# Design review: a minibinder against a bacterial MarR-family regulator

The target was a bacterial DNA-binding transcriptional regulator of the MarR family: MISHTSEGRLLTAIVLETFKLSGLLVQAGDAMCAEFGLTSARWKVLGALLSTPEHPMTVPQIARSMGQTRQAVQRLANEMVEQGFVAWQDNPDHKRAKLLTITVQGREVFEGLSERQVPWANFLGAQVSDSDLQTTWSVLCRLTTILEKDDG

The starting design was a helical minibinder of 93 residues: DDDDLDRGDFFRLFSRLRRFRRRRPLRPPAERVLRAYADFVRALEAFRRARRRSDGDDEDSRREVELQRERARRALQDYFREHRRFTEAARRQ

Predicted structure:
């Protein structure tokens, strides 16, 4: 019978807790943005568009940024176009690939949500030490990098 | 760069509220959200001080940390309520 090493056991516990935390973070995001007609997923689309230097993005680019399937992102984008938060734009470099752009309304809603997210993050971040936060972030980034390389 | 995120980013994110404050007199929703934000900042700092003082072994210290945590949580909820009211009032303009 094979068994975990001590670090393998601890990593397994961390992984299970990360899945639980992810669900709770989605619930918190949904609660913060519901009145704007958004969900955590749609909020992430706005964030992706605002975080890239090019801003306009294709659906595959957004999907990679979010860690979601192309099909899920296509559905989100179409719904968000209907809401007026984003818009399709023709891609001069690719006849078949449309670009998604953020509208003025989308920017305004994202700013209003930032006015909620910042106090929320400051409250939550204060629950643990600065050094624990730095270590946690470093470890998560390292594991992400390892897993992204192995996915090839 | 982290110091820039502490205070400067707060004022950048609240630029709409800062502009409302400069337009005298402030509408009641804007005044209430600014007051609720100040109350939250004060409550959060009280919680952070309680945490820094706690040795973890003293039950009175743990009780004080929990009291201040709950006060900060409640102040955050009050801020969310006033921010929602401000957002609704701004749309009616």
């Amino acid at each position: 019978m094979i068994s975990h090493t001590s670090e393998g056991r601890l990593l397994t516990a961390i992984v299970l807790e990360t899945f639980k935390l992810s669900g709770l973070l989605v619930q918190a995001g949904d609660a913060m943005c519901a009145e704007f007609g958004l969900t955590s997923a749609r909020w992430k689309v706005l964030g992706a568009l605002l975080s890239t230097p090019e801003h306009p993005m294709t659906v595959p680019q957004i999907a990679r940024s979010m860690g979601q399937t192309r099909q899920a992102v296509q559905r989100l984008a179409n719904e968000m176009v209907e809401q007026g938060f984003v818009a399709w734009q023709d891609n001069p470099d690719h006849k078949r690939a449309k670009l998604l752009t953020i509208t003025v309304q989308g920017r305004e809603v994202f700013e209003g949500l930032s006015e909620r997210q910042v106090p929320w993050a400051n409250f939550l971040g204060a629950q643990v030490s600065d050094s624990d936060l730095q270590t946690t972030w470093s470890v998560l980034c390292r594991l992400t990098t390892i897993l992204e390389k192995d996915d090839g | 760069d982290d110091d820039d995120l502490d205070r400067g980013d707060f004022f950048r994110l609240f630029s709409r509220l800062r502009r409302f404050r400069r337009r005298r007199p402030l509408r009641p929703p804007a005044e209430r959200v600014l007051r609720a934000y100040a109350d939250f900042v004060r409550a959060l700092e009280a919680f952070r001080r309680a945490r820094r003082r706690s040795d973890g072994d003293d039950e009175d210290s743990r009780r004080e940390v929990e009291l201040q945590r709950e006060r900060a949580r409640r102040a955050l909820q009050d801020y969310f309520r006033e921010h929602r009211r401000f957002t609704e009032a701004a749309r009616r303009q």

The site on the target was largely helical. Val118, Pro119, Trp120, Phe123 and Ala126 formed a nonpolar surface, flanked by Glu115 and Arg116 at one end and Gln127 at the other, while Glu35 and Phe36 contributed from an earlier stretch of the chain. Every structure and binding change described here is a computational prediction rather than an experimental observation.

Each trial made replacements in the incumbent, meaning the best binder design up to that point.

## 1. Positions 47, 51, 76 and 87

Tryptophan in place of Phe47, methionine in place of Arg51, tyrosine in place of Leu76 and serine in place of Thr87 gave a far poorer predicted binder. In the starting design, Phe47 lay against the target's Ala126 and Gln127, Arg51 hydrogen-bonded to its backbone, Leu76 covered its Pro119, Trp120 and Phe123, and Thr87 met its Phe36. The variant could not be placed reliably on the target, and no single replacement could be blamed.

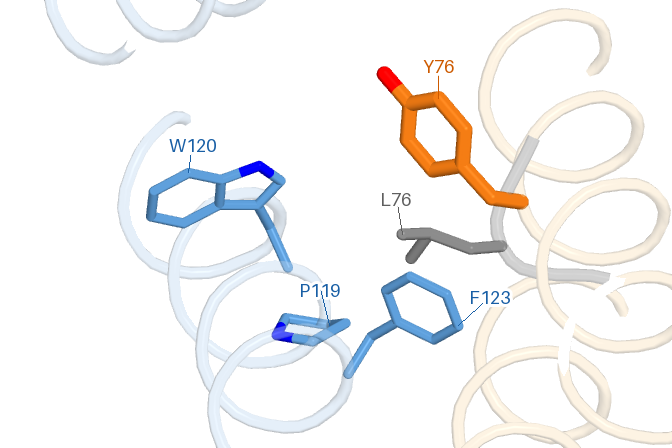
Tyrosine in place of Leu76, overlaid on the incumbent's pose, with the old side chain gray, the new one orange and the target's Pro119, Trp120 and Phe123 blue. Only one of the repeated predictions is pictured each time, with dashes for its possible hydrogen bonds; the description keeps to bonds found in a majority of the models.

## 2. Positions 10 and 73

With tyrosine in place of Phe10 and proline in place of Arg73, predicted binding was much weaker. Phe10 had touched the target's Val118 and Arg73 its Phe123, but the new contacts were uncertain. Proline lacks the amide hydrogen that a helix needs and may have distorted the binder's third helix, although the tyrosine could also have contributed.

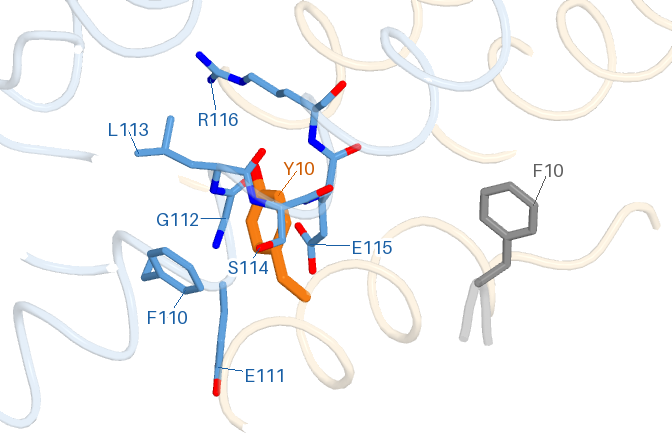
Tyrosine in place of Phe10, overlaid on the incumbent's pose beside target residues Phe110 through Arg116.

## 3. Positions 14, 48, 76 and 87

Arginine in place of Phe14, tyrosine in place of both Arg48 and Leu76, and histidine in place of Thr87 were predicted to weaken binding greatly. The replacements affected contacts with the target's Glu115, Ala126, central nonpolar surface and Phe36, respectively, and no dependable binding geometry emerged. Tyr76, shared with trial 1, may have been too bulky or polar for the leucine's place, but it was never tested alone.

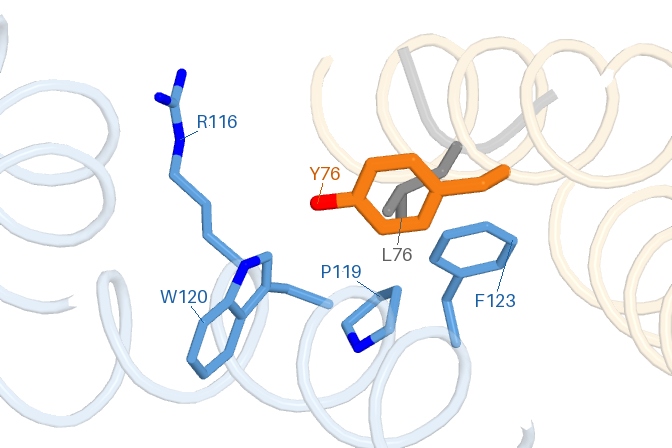
Tyrosine in place of Leu76, with the target's Arg116, Pro119, Trp120 and Phe123.

## 4. Positions 40, 44, 47 and 48

This trial put aspartate in place of Phe40, isoleucine in place of Leu44, methionine in place of Phe47 and leucine in place of Arg48, and the modelled interface deteriorated sharply. The original residues lined the binder's second helix, with Phe40 resting on the target's Pro119 and Phe123. A carboxylate facing those nonpolar rings was plausibly costly, though the variant's placement was too uncertain to confirm it.

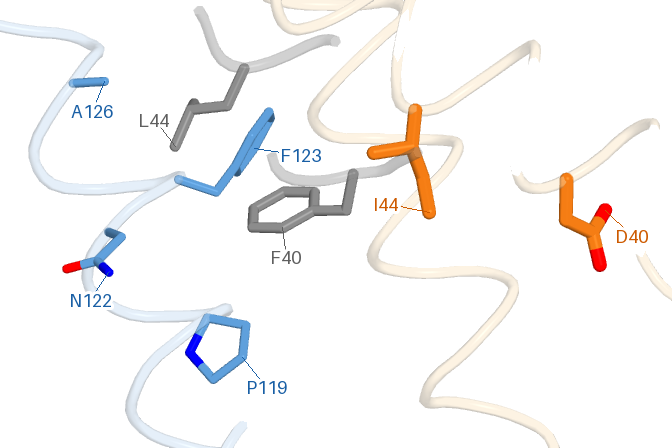
Isoleucine in place of Leu44 and aspartate in place of Phe40, overlaid on the incumbent's pose with the target's Pro119, Asn122, Phe123 and Ala126.

## 5. Positions 10, 44, 47 and 73

Isoleucine in place of Phe10, lysine in place of both Leu44 and Arg73, and leucine in place of Phe47 made a much poorer predicted binder. The old side chains had met the target from Val118 to Gln127, whereas the new ones could not be located with confidence. Smaller side chains at 10 and 47, or a charge beside the target's Phe123, may have loosened the fit.

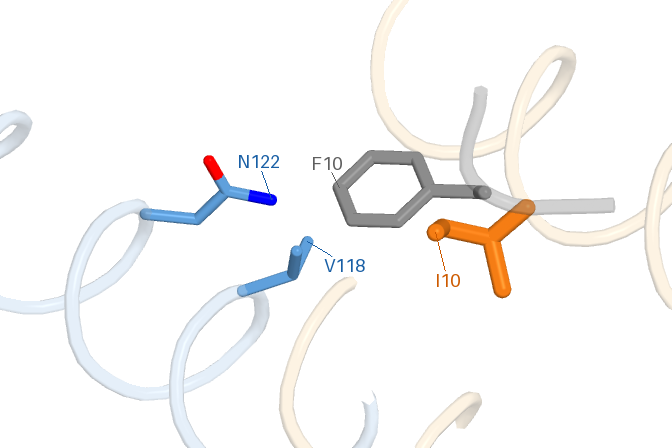
Isoleucine in place of Phe10, overlaid on the incumbent's pose near the target's Val118 and Asn122.

## 6. Positions 44 and 87

With asparagine in place of Leu44 and isoleucine in place of Thr87, predicted binding was stronger. Leu44 had leaned on the target's Asn122 and Phe123, whereas the new amide hydrogen-bonded to the backbone of that Asn122. Ile87 kept the contact with the target's Phe36 and offered the ring more nonpolar surface. Either change might have outweighed the loss of packing between the binder's Arg51 and the target's Val128. Both were carried forward in the new incumbent.

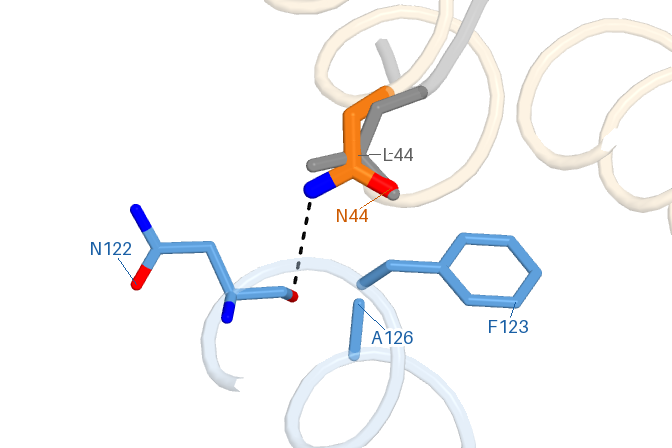
Asparagine in place of Leu44, with the target's Asn122, Phe123 and Ala126.

## 7. Positions 52, 69, 80 and 84

Alanine in place of Arg52, leucine in place of Arg69, methionine in place of Phe80 and lysine in place of Arg84 were predicted to weaken binding severely. Arg52 had no lasting contact, but Arg69 had hydrogen-bonded to the target's Gln127, Phe80 had lain against its Arg116 and Trp120, and Arg84 had paired with its Glu35. Without a trustworthy model of the new complex, the cause remained open.

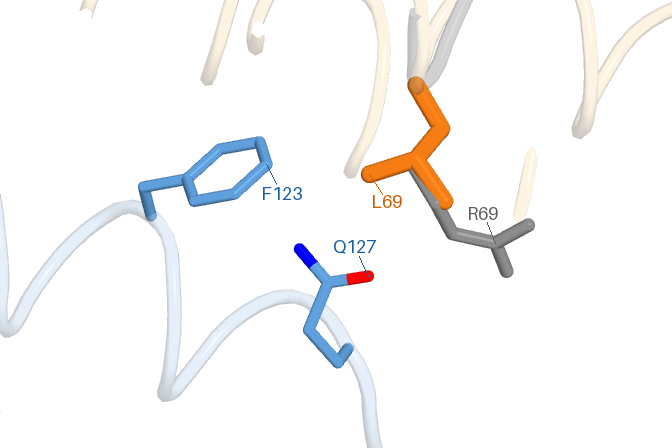
Leucine in place of Arg69, overlaid on the incumbent's pose with the target's Phe123 and Gln127.

## 8. Positions 6 and 69

With glutamine in place of Asp6 and leucine in place of Arg69, the modelled interface deteriorated greatly. Position 6, in a loop, had no persistent target contact before or after. Leu69 still touched the target's Phe123 but could not hydrogen-bond to its Gln127. The binder also shifted, and its Tyr79 lost packing against the target's Glu115. These changes did not establish which replacement was responsible.

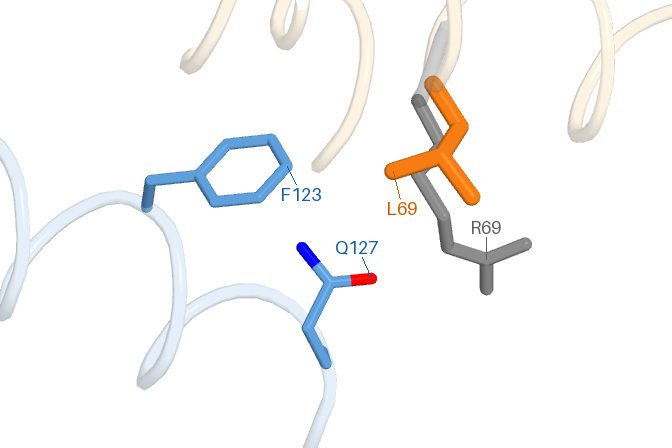
Leucine in place of Arg69, beside the target's Phe123 and Gln127.

## 9. Positions 42 and 80

Lysine in place of Arg42 and methionine in place of Phe80 produced a far poorer predicted binder, whose position on the target was unresolved. Because Arg42 had no regular target contact and lysine preserved its charge, position 80 was the likelier cause. Flexible methionine may have been a poor substitute for a flat ring against the target's Arg116 and Trp120.

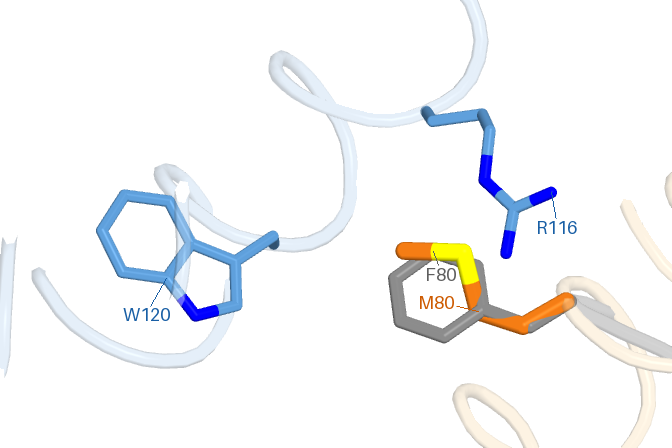
Methionine in place of Phe80, with the target's Arg116 and Trp120.

## 10. Positions 13 and 80

Isoleucine in place of Leu13 and leucine in place of Phe80 left predicted binding much weaker. The incumbent's Leu13 had rested against the target's Glu115 and Val118, but the variant yielded no reliable complex. The result again suggested that hydrophobicity alone was insufficient at position 80, although beta-branched isoleucine could also have disturbed the binder's first helix.

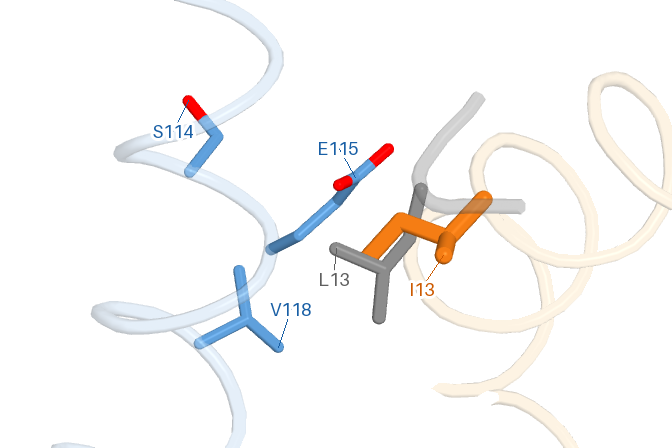
Isoleucine in place of Leu13, overlaid on the incumbent's pose with the target's Ser114, Glu115 and Val118.

## 11. Positions 16 and 87

Glutamine in place of both Arg16 and Ile87 was predicted to weaken binding. Arg16 had formed a salt bridge with the target's Glu115, whereas Gln16 only grazed the target's Glu111 and Glu115. Gln87 stayed against the target's Phe36 and hydrogen-bonded to its Glu115, while the binder's Arg91 lost a hydrogen bond to the target backbone at Glu35. The new neutral interaction apparently did not repay the lost charge pairing.

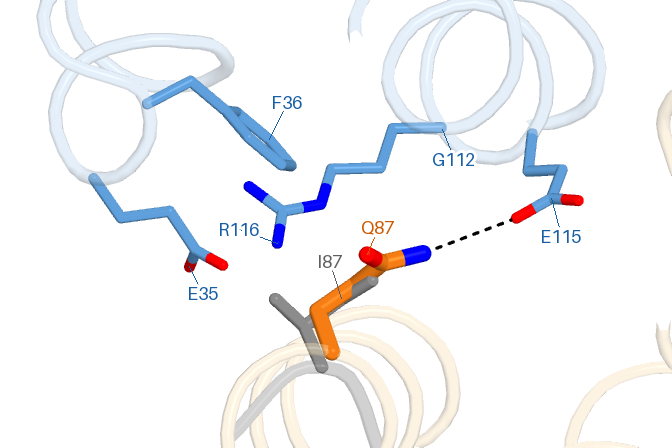
Glutamine in place of Ile87, with the target's Glu35, Phe36, Gly112, Glu115 and Arg116.

## 12. Positions 69 and 87

With lysine in place of Arg69 and glutamine in place of Ile87, the design was a far poorer predicted binder. The original residues had met the target's Phe123 and Gln127, and its Phe36, respectively. Lysine and glutamine may have suited those aromatic neighbours less well, but the complex was too uncertain to show their contacts.

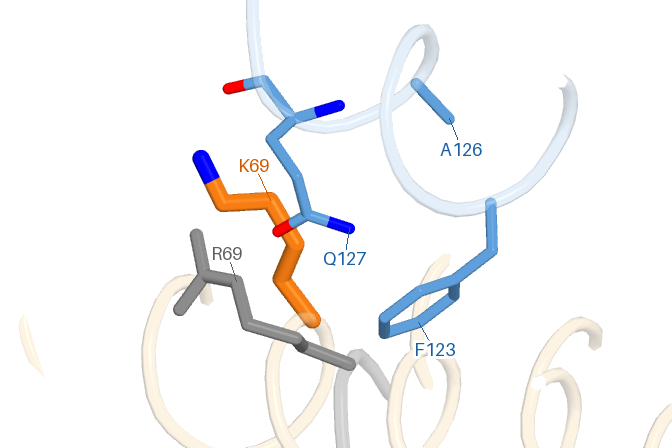
Lysine in place of Arg69, overlaid on the incumbent's pose with the target's Phe123, Ala126 and Gln127.

## 13. Positions 23, 69, 84 and 88

This trial put valine in place of Arg23, leucine in place of Arg69, alanine in place of Arg84 and arginine in place of Glu88, and the modelled interface improved. The salt bridge to the target's Glu35 passed from position 84 to Arg88, leaving Ala84 only brushing the target. Leu69 lay against the target's Phe123 and Gln127 without the former hydrogen bond, and loop position 23 still made no sustained contact. Elsewhere, the binder's Arg16 gained a salt bridge to the target's Glu108, while its Leu76 and Phe80 lost contact with the target's Trp120.

The rearranged charges may have suited the target's Glu35 while easing repulsion from its Arg116. Leu69 had also appeared in two much poorer variants, so its effect probably depended on its companions. All four replacements entered the new incumbent.

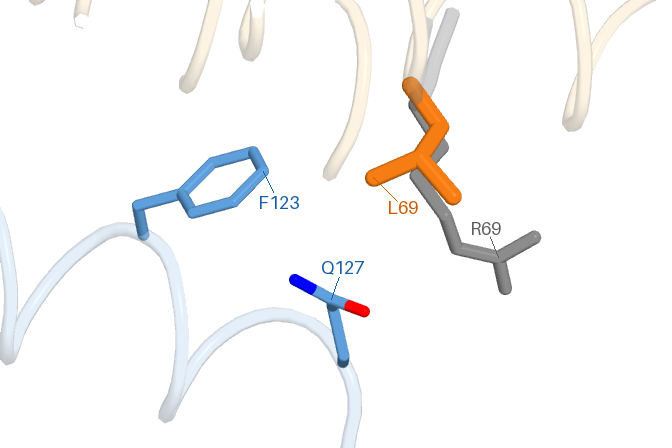
Leucine in place of Arg69, with the target's Phe123 and Gln127.

## 14. Positions 16, 72, 83 and 87

Histidine in place of Arg16, methionine in place of Ala72, tryptophan in place of His83 and glutamate in place of Ile87 made predicted binding weaker. His16 touched the target's Gly112 but lacked the salt bridges to its Glu108 and Glu115. Trp83 gave up the hydrogen bonds to the target's Glu115 and Arg116, and Met72 remained against its Phe123. The polar losses probably outweighed a new salt bridge from Glu87 to the target's Arg116.

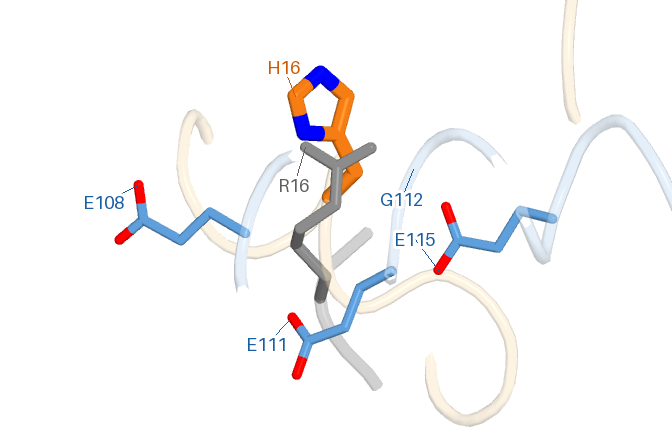
Histidine in place of Arg16, with the target's Glu108, Glu111, Gly112 and Glu115.

## 15. Positions 17 and 72

Methionine in place of Leu17 and glutamine in place of Ala72 gave a poorer predicted binder. Met17 only skimmed the target's Glu115, where leucine had packed. Gln72 kept contact with the target's Phe123 and hydrogen-bonded to its Gln127, but the binder's Leu69 lost contact with that residue and its Asn44 lost the bond to the target backbone. The larger side chain at 72 may have displaced its neighbours.

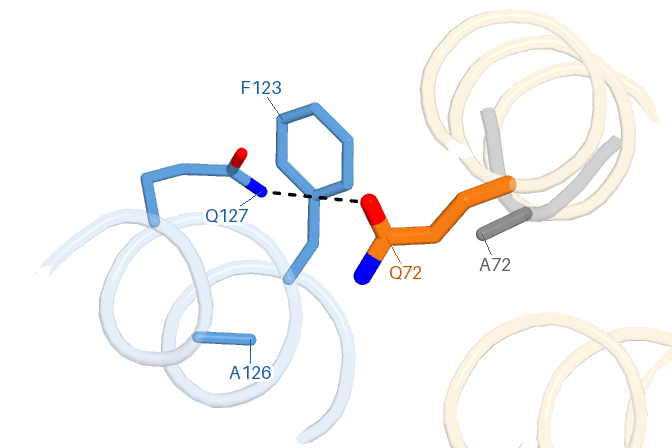
Glutamine in place of Ala72, with the target's Phe123, Ala126 and Gln127.

## The final design and the target's preferences

The best design came from trial 13. It was a better predicted binder than the start and carried Val23, Asn44, Leu69, Ala84, Ile87 and Arg88: DDDDLDRGDFFRLFSRLRRFRRVRPLRPPAERVLRAYADFVRANEAFRRARRRSDGDDEDSRREVELQLERARRALQDYFREHARFIRAARRQ

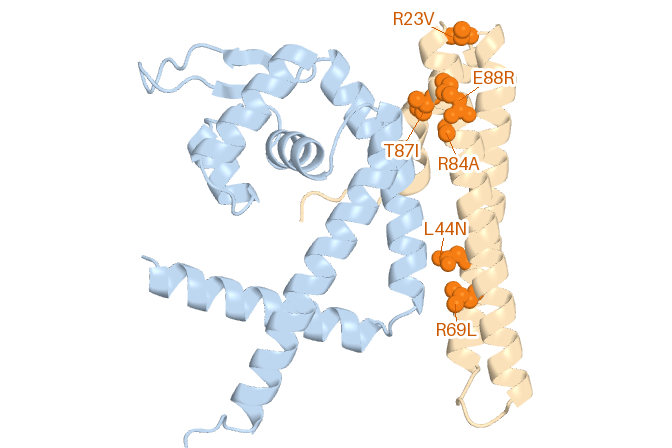
The whole final complex, with the target pale blue, the binder pale orange and the side chains that differ from the start as orange spheres.

The predictions favored a nonpolar centre, with the binder's Phe40, Leu69, Ala72, Leu76 and Tyr79 covering the target's Pro119 and Phe123, and the binder's Phe47 reaching the target's Ala126. They also favored phenylalanine at 80 against the target's Arg116, and the combination of a hydrogen-bonding amide at 44 with a nonpolar side chain at 87. In the binder's first helix, Leu13 and Leu17 supplied the final packing, rather than Phe10 and Phe14.

Around that centre, the preferred design matched the target's charged residues. The binder's Arg16 paired with the target's Glu108 and Glu115, its Arg19 with the same Glu108, and its Arg88 with the target's Glu35, while its His83 hydrogen-bonded to the target's Glu115 and Arg116.

No replacement was tested alone, so these preferences remain inferences. Within that limit, the predictions argued against proline in the binder's third helix, charge at 40 or 44, tyrosine at 76, methionine or leucine at 80, larger residues at 72, and loss of the positive charge at 16.